Designing a minibinder against the inhibitor I9 domain of SBT3.18

The target is the inhibitor I9 domain of the Arabidopsis thaliana subtilisin-like protease SBT3.18.

Target sequence: VYVVYLGANRLKNAALASSHHLHLLSKVFTSKDDAEQSMLYSYNNGFLGFSAKLNSTQAASLAKLNQVITVFKSKSLKLH

Starting binder: SEALERLLELLRRIEEKAPPEQVRSARKIVNHIIKVYREGEYEFAEAPAQGMMIIFREYLAEYENS

Folding the sequences together gives this model.
Amino acid sequence: VYVVYLGANRLKNAALASSHHLHLLSKVFTSKDDAEQSMLYSYNNGFLGFSAKLNSTQAASLAKLNQVITVFKSKSLKLH
Amino acid sequence: SEALERLLELLRRIEEKAPPEQVRSARKIVNHIIKVYREGEYEFAEAPAQGMMIIFREYLAEYENS
Repeated sequence: VYVVYLGANRLKNAALASSHHLHLLSKVFTSKDDAEQSMLYSYNNGFLGFSAKLNSTQAASLAKLNQVITVFKSKSLKLH
Repeated sequence: SEALERLLELLRRIEEKAPPEQVRSARKIVNHIIKVYREGEYEFAEAPAQGMMIIFREYLAEYENS
């Protein structure tokens, strides 16, 4: 599991944030269904980012995108 | 800020235990949050500091349980 950090609150709408996160994930999957099923959590209360089940190659590709500040590996993640 | 102080403490613990790649990633996140505070956007920086504090705590707990 990776946390993809996009920065501080650049989007004001949670629905737009989730759609944007899925769009970024789609760039490292061949199928939108696979991208959607890989997403675990979309963060927009506080920082802007998401968590997903990725391999290290996919995470590295995401980290190269302009919108992505960095990725941070975690084995499991719960925000409660 | 209290959240930033706690986040810096958690970063120190990550630096002691985590692989170099994770340390670099954690540092990038903290540096970005500090930049947001410095630019006078404190309201926008407090929430990501609180969020990343939780994520770093979970990472450290998993590391010590493995």

All structures and binding effects here are computed, and experiments would be needed to confirm them.

The first mutant changes binder Ser25 to Lys, His32 to Ser, Phe44 to Pro and Tyr59 to Leu, for a large predicted loss against the starting baseline. Originally, Ser25 hydrogen bonds to target Thr70 and the Val71 backbone, His32 to target Tyr5, and Tyr59 rests on target Phe72. The mutant cannot be placed reliably, so the cause is unclear.

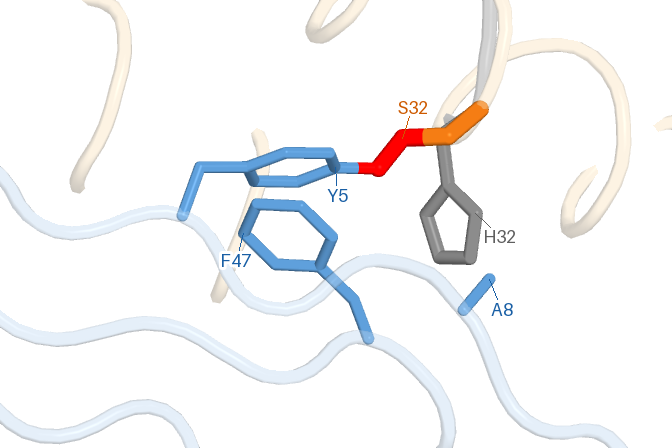
His32 to Ser near target Tyr5, Ala8 and Phe47, with the old binder overlaid on the new pose (old side chain gray, new orange, target blue). Each close-up shows one of several predicted models, with close polar atoms joined by dashes; a bond that most other predictions lack is treated as absent in the text.

Ser25 to Asn, His32 to Phe and Glu62 to Asn together rank far worse, with no dependable model. Phenylalanine cannot keep the hydrogen bond to target Tyr5, and Asn62 may not reach target Lys75 and Ser76 as glutamate does.

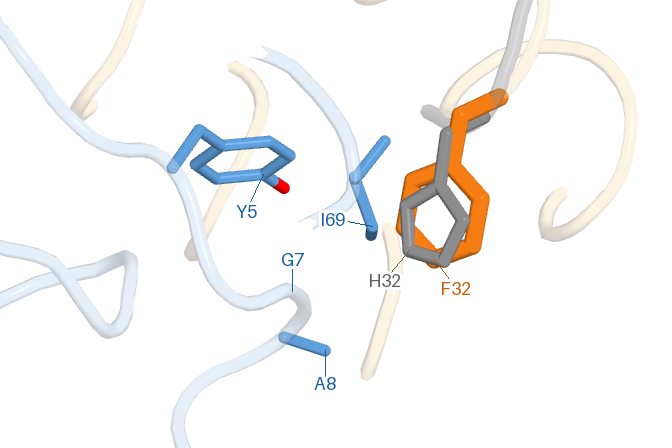
His32 to Phe near target Tyr5 and Ile69.

Met52 to Leu with Tyr59 to Phe is predicted to diminish binding. Met52 lies against target Tyr5 and Phe47, and Tyr59 against Phe72. Both mutations look conservative, but the new arrangement is too uncertain to explain the loss.

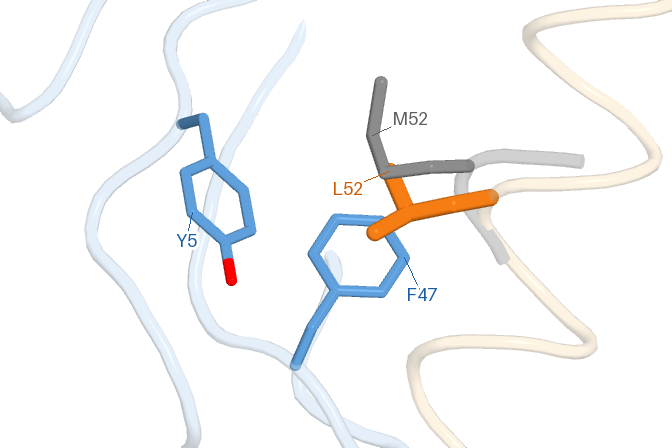
Met52 to Leu beside target Tyr5 and Phe47.

With His32 to Asn, Pro48 to Met and Asn65 to His, predicted binding is essentially unchanged, so the baseline stays. Asn32 preserves the bond to target Tyr5, Met48 covers target Ala8, Gly46 and Phe47 as proline does, and position 65 remains off the interface.

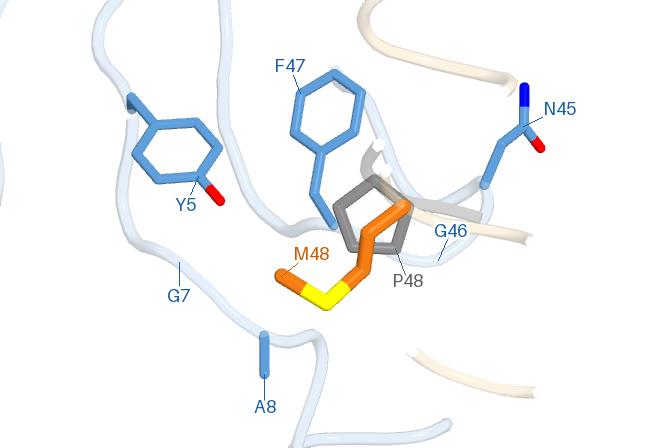
Pro48 to Met near target Ala8, Gly46 and Phe47.

Gln22 to Asn, Phe44 to Ala and Tyr59 to Val rank about level with the baseline. Asn22 still bonds to the target's Lys73 backbone and Val59 still reaches Phe72, while binder Phe44 has little contact to lose.

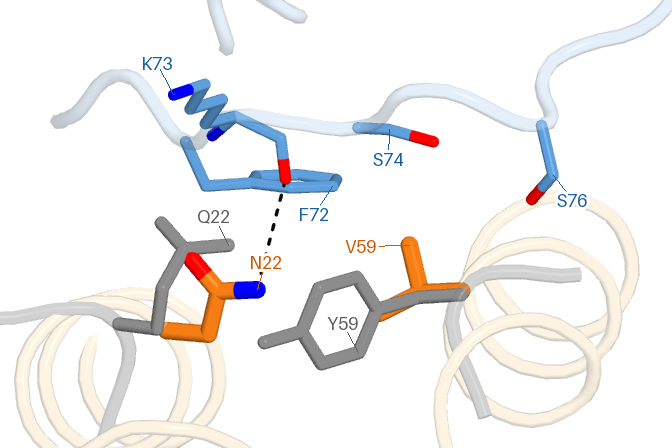
Gln22 to Asn and Tyr59 to Val near target Phe72 and Lys73.

Pairing Ser25 to Lys with His32 to Glu gives a large predicted loss and no trustworthy placement. Ser25 sits close against the target strand from Thr70 to Phe72, where a long lysine may not fit.

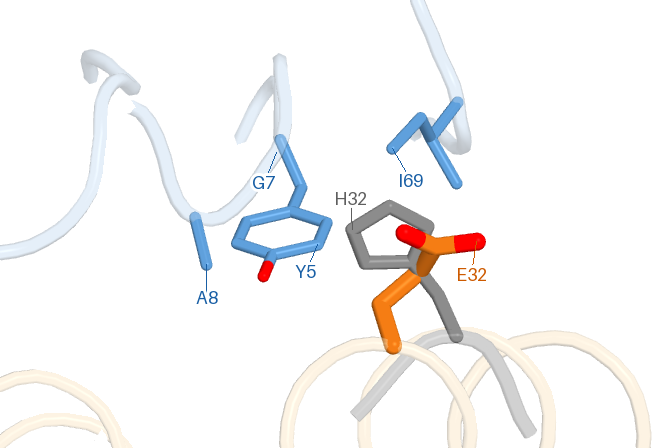
His32 to Glu near target Tyr5 and Ile69.

His32 to Glu, Ile54 to Pro and Tyr59 to Val leave predicted binding about the same. Glu32 bonds to target Tyr5 and the Ala8 backbone, while Pro54 gives up most of the contact with target Leu79. Since Glu32 is tolerated here, Lys25 is the likelier problem in the previous mutant.

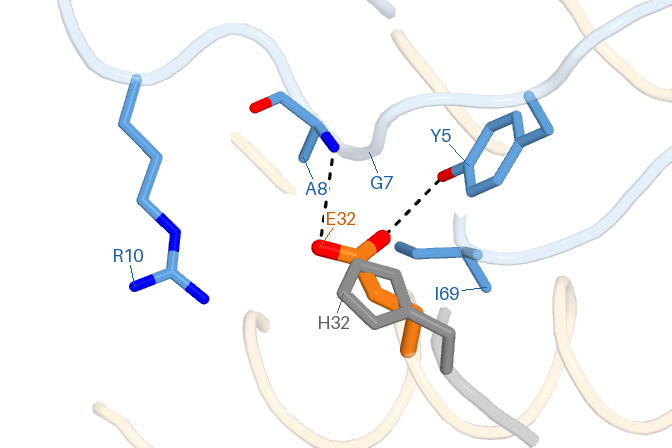
His32 to Glu near target Tyr5, Ala8 and Arg10.

Pro48 to Ala with Met52 to Ile is predicted to boost binding and becomes the baseline. Ala48 keeps target Ala8 and Phe47 but leaves Gly46, and Ile52 retains target Tyr5 and Phe47. Alanine may suit the helix better, or the less flexible isoleucine may sit better on these rings; the contacts do not settle it.

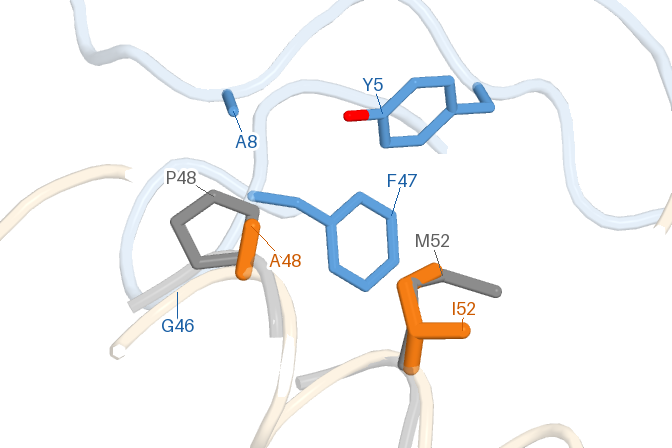
Pro48 to Ala and Met52 to Ile near target Tyr5, Ala8 and Phe47.

Ile29 to Tyr plus Ala48 to Gln ranks far worse, leaving the binding geometry unresolved. Ile29 normally fits against target Tyr5 and Thr70, and Ala48 against Ala8 and Phe47. Crowding is plausible, although position 48 accepts methionine in an earlier mutant.

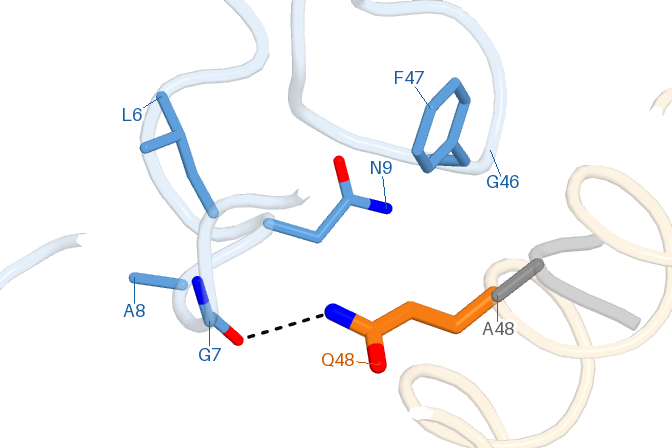
Ala48 to Gln near target Ala8 and Phe47.

Phe44 to Glu, Ala47 to Leu and Ala48 to Asn are predicted to be roughly neutral and are not kept. Glu44 replaces packing on target Arg10 with a salt bridge, Leu47 also meets Arg10, and Asn48 bonds to it and to the target backbone at Gly7 and Leu48. The cost of stripping water from these polar groups may cancel their benefit.

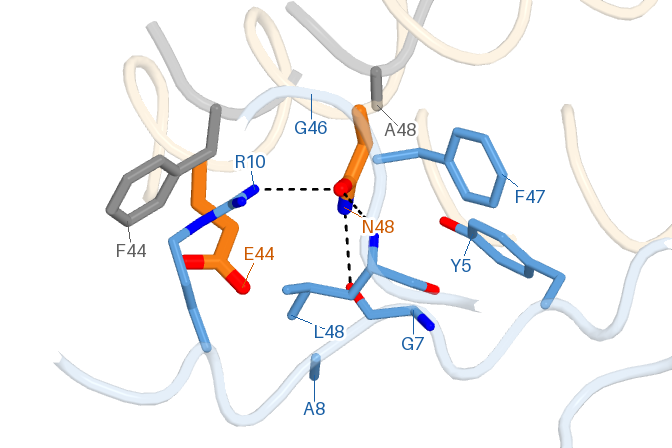
Ala48 to Asn and Phe44 to Glu near target Gly7, Arg10 and Leu48.

A mutant with Ser25 to Ala, Ala47 to Ser and Tyr59 to Val is predicted to bind more tightly, and all three carry forward. Ala25 gives up serine's hydrogen bonds but stays on target Phe72, Ser47 bonds to the target's Gly46 backbone, and Val59 touches target Ser74 as well as Phe72. Small size may matter more than hydrogen bonding at position 25, though no single mutation can take the credit.

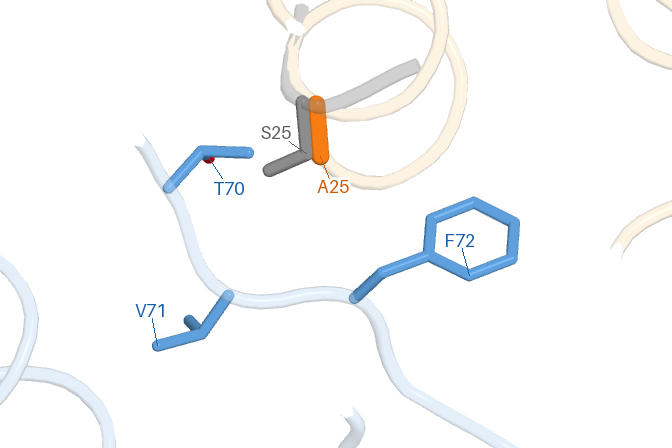
Ser25 to Ala beside target Thr70, Val71 and Phe72.

After His32 to Asn and Ser66 to Asn, predicted binding is reduced. Asn32 holds target Tyr5 and trades Gly7 packing for a bond to the Ala8 backbone, while position 66 makes no lasting contact. The loss may arise nearby, where Phe44 leaves target Ala8 and Asn9 and Ser47 loses its bond to target Gly46.

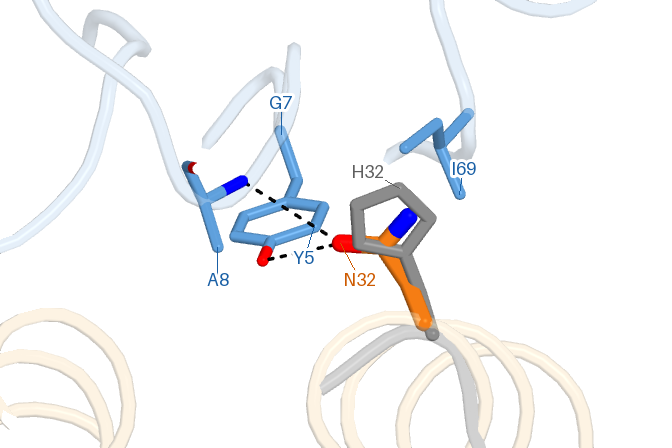
His32 to Asn near target Tyr5, Gly7 and Ala8.

Gln22 to Tyr, Ala25 to Ser, Ser47 to Asn and Glu58 to Gln rank worse. Tyr22 adds contact with target Ser74, Ser25 regains its bonds, and Gln58 bonds to target Ser76 and His80. These additions may be outweighed by position 47 losing its hydrogen bond and binder Val36 and Phe44 leaving target Ala8.

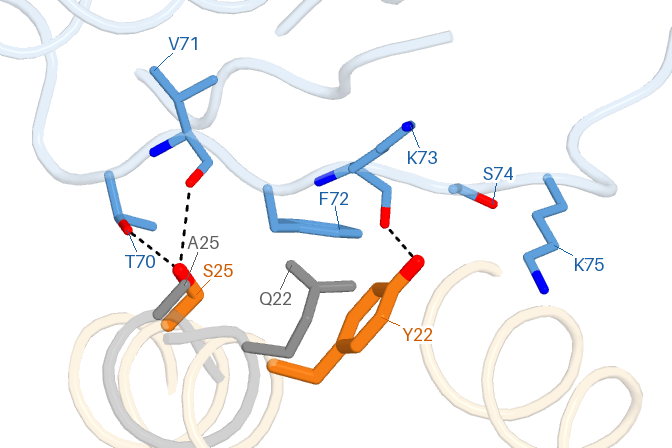
Gln22 to Tyr and Ala25 to Ser along target Thr70 to Lys75.

His32 to Met with Phe44 to Tyr brings a large predicted loss. There is no credible complex to inspect, but methionine cannot replace histidine's hydrogen bond to target Tyr5, and Tyr44 puts an extra hydroxyl on a ring that had rested on target Ala8 and Asn9.

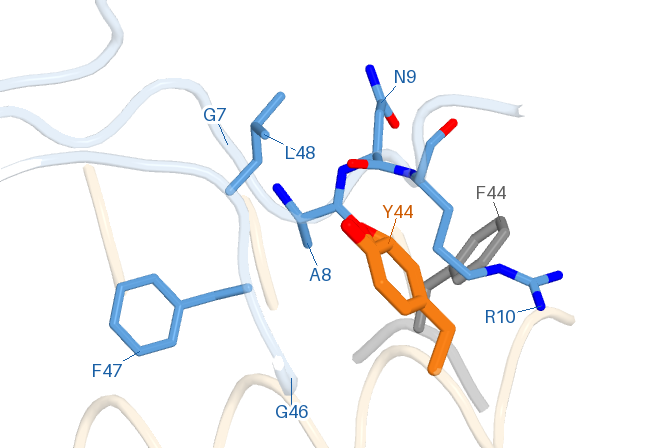
Phe44 to Tyr near target Ala8, Asn9 and Arg10.

His32 to Asn, Phe44 to Ala, Phe56 to Val and Ser66 to Asn give a slight predicted gain and become the baseline. Asn32 keeps the bond to target Tyr5, Ala44 only grazes the target, and Val56 lets go of target Phe72. Meanwhile Ile29 reaches Phe72, Ala25 meets target Thr70, and binder Glu39 forms a salt bridge with target Arg10. The two asparagine mutations rank worse by themselves, so trimming one or both phenylalanines appears to help, perhaps by letting the helices settle differently.

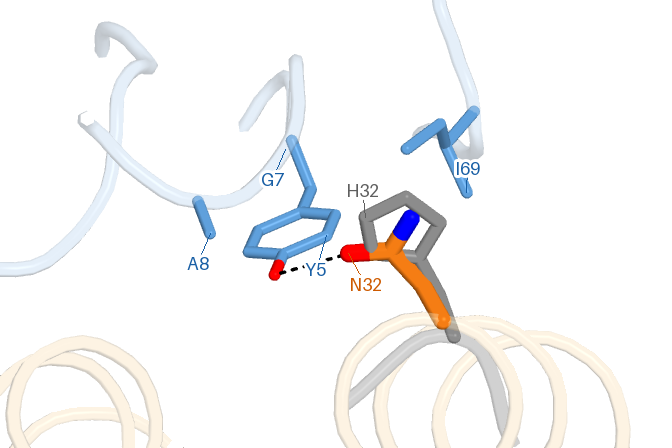
His32 to Asn beside target Tyr5 and Ile69.

With Glu9 to Ser and Gln22 to Tyr, the binder is predicted to bind more weakly. Position 9 is off the interface, and Tyr22 exchanges glutamine's bond to the target's Lys73 backbone for contact with Phe72.

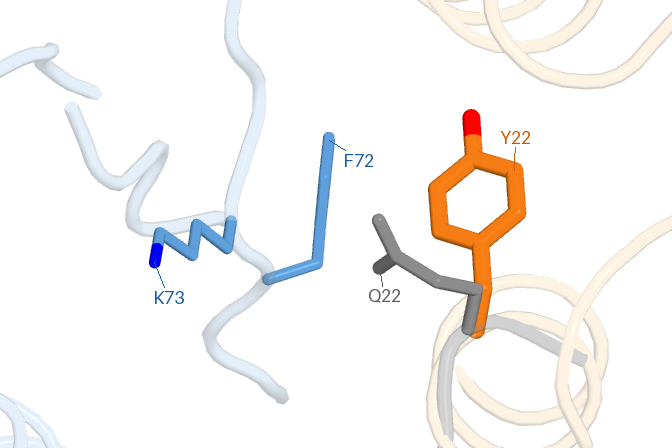
Gln22 to Tyr near target Phe72 and Lys73.

Glu9 to Ser and Gln22 to Tyr, now joined by Ala61 to Arg, also rank worse than the baseline. Arg61 makes no stable contact, and this time Tyr22 keeps the bond to target Lys73, so losing that bond cannot explain both results. Tyrosine may fit poorly, or Ser9 may weaken the binder's first helix.

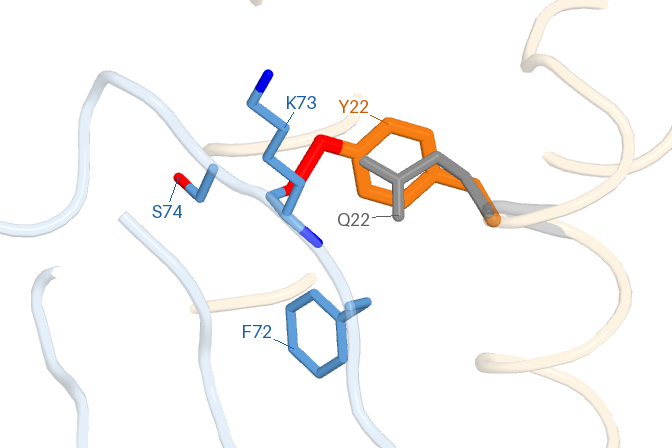
Gln22 to Tyr near target Phe72, Lys73 and Ser74.

Gln22 to Glu, Val36 to Gly and Gly51 to Phe are predicted to diminish binding sharply, and the binder's position becomes uncertain. Glycine removes the side chain that touches target Ala8 and may loosen the helix. Gly51 lies just off target Asn45 and Phe47, possibly with no room for a ring.

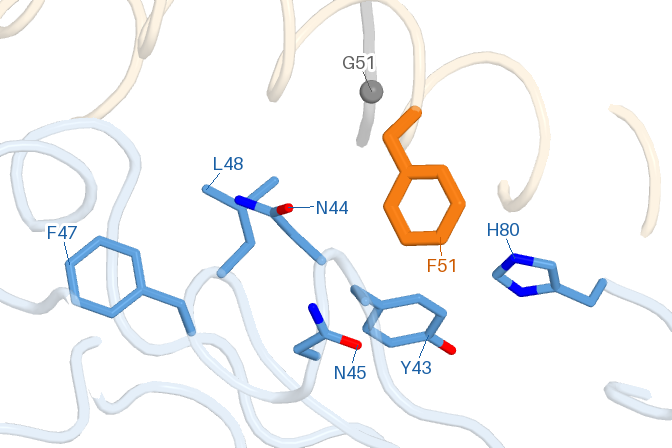
Gly51 to Phe near target Tyr43, Asn45 and Phe47.

Ala25 to Ser with Ile29 to Ser produces a predicted loss. Ser25 again bonds to target Thr70 and Val71, but Ser29 loses Thr70 and offers less nonpolar surface to target Tyr5 and Phe72. Binder Ile55 and Val59 also lose target Tyr43 and Phe72, respectively, suggesting that the hydrogen bonds do not repay the lost packing.

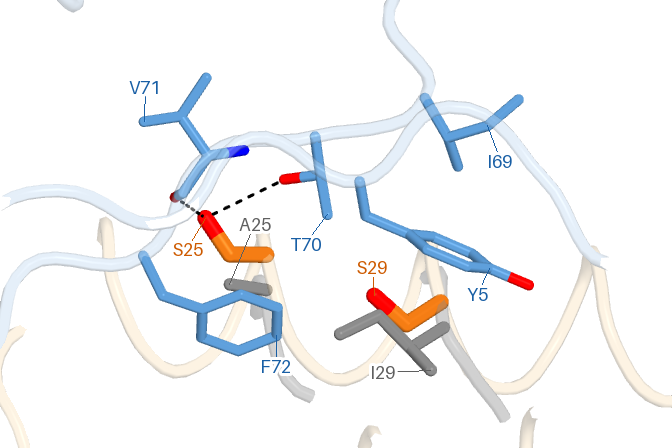
Ala25 to Ser and Ile29 to Ser near target Tyr5, Thr70 and Phe72.

The best design carries Ser25 to Ala, His32 to Asn, Phe44 to Ala, Ala47 to Ser, Pro48 to Ala, Met52 to Ile, Phe56 to Val, Tyr59 to Val and Ser66 to Asn. It ranks far better than the start, and its interface is predicted with moderate confidence.

Final binder: SEALERLLELLRRIEEKAPPEQVRAARKIVNNIIKVYREGEYEAAESAAQGIMIIVREVLAEYENN

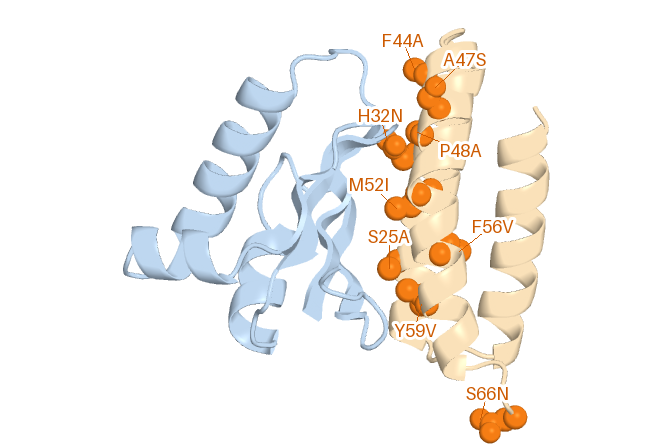
The final complex, with the target pale blue, the binder pale orange and mutated side chains as orange spheres.

The predictions favor a binder whose second and third helices cover target Tyr5, Phe47 and Phe72 with aliphatic side chains, here Ala25, Ile29, Ile52, Ile55 and Val59, while Val36 and Ala48 cover target Ala8. Binder position 32 appears to need a hydrogen bond partner for target Tyr5, which His, Asn or Glu can supply depending on the surrounding mutations. Around this core, Gln22 bonds to the target's Lys73 backbone, Glu39 pairs with target Arg10, and Glu62 engages target Ser74 through Ser76.

The predictions disfavor mutants with anything larger than serine at binder position 25, Tyr or Ser at 29, Phe or Met at 32, Tyr at 22, or Gly36 together with Phe51, although each is seen only alongside other mutations. Overall, they favor compact side chains that fit closely over simply adding hydrogen bonds.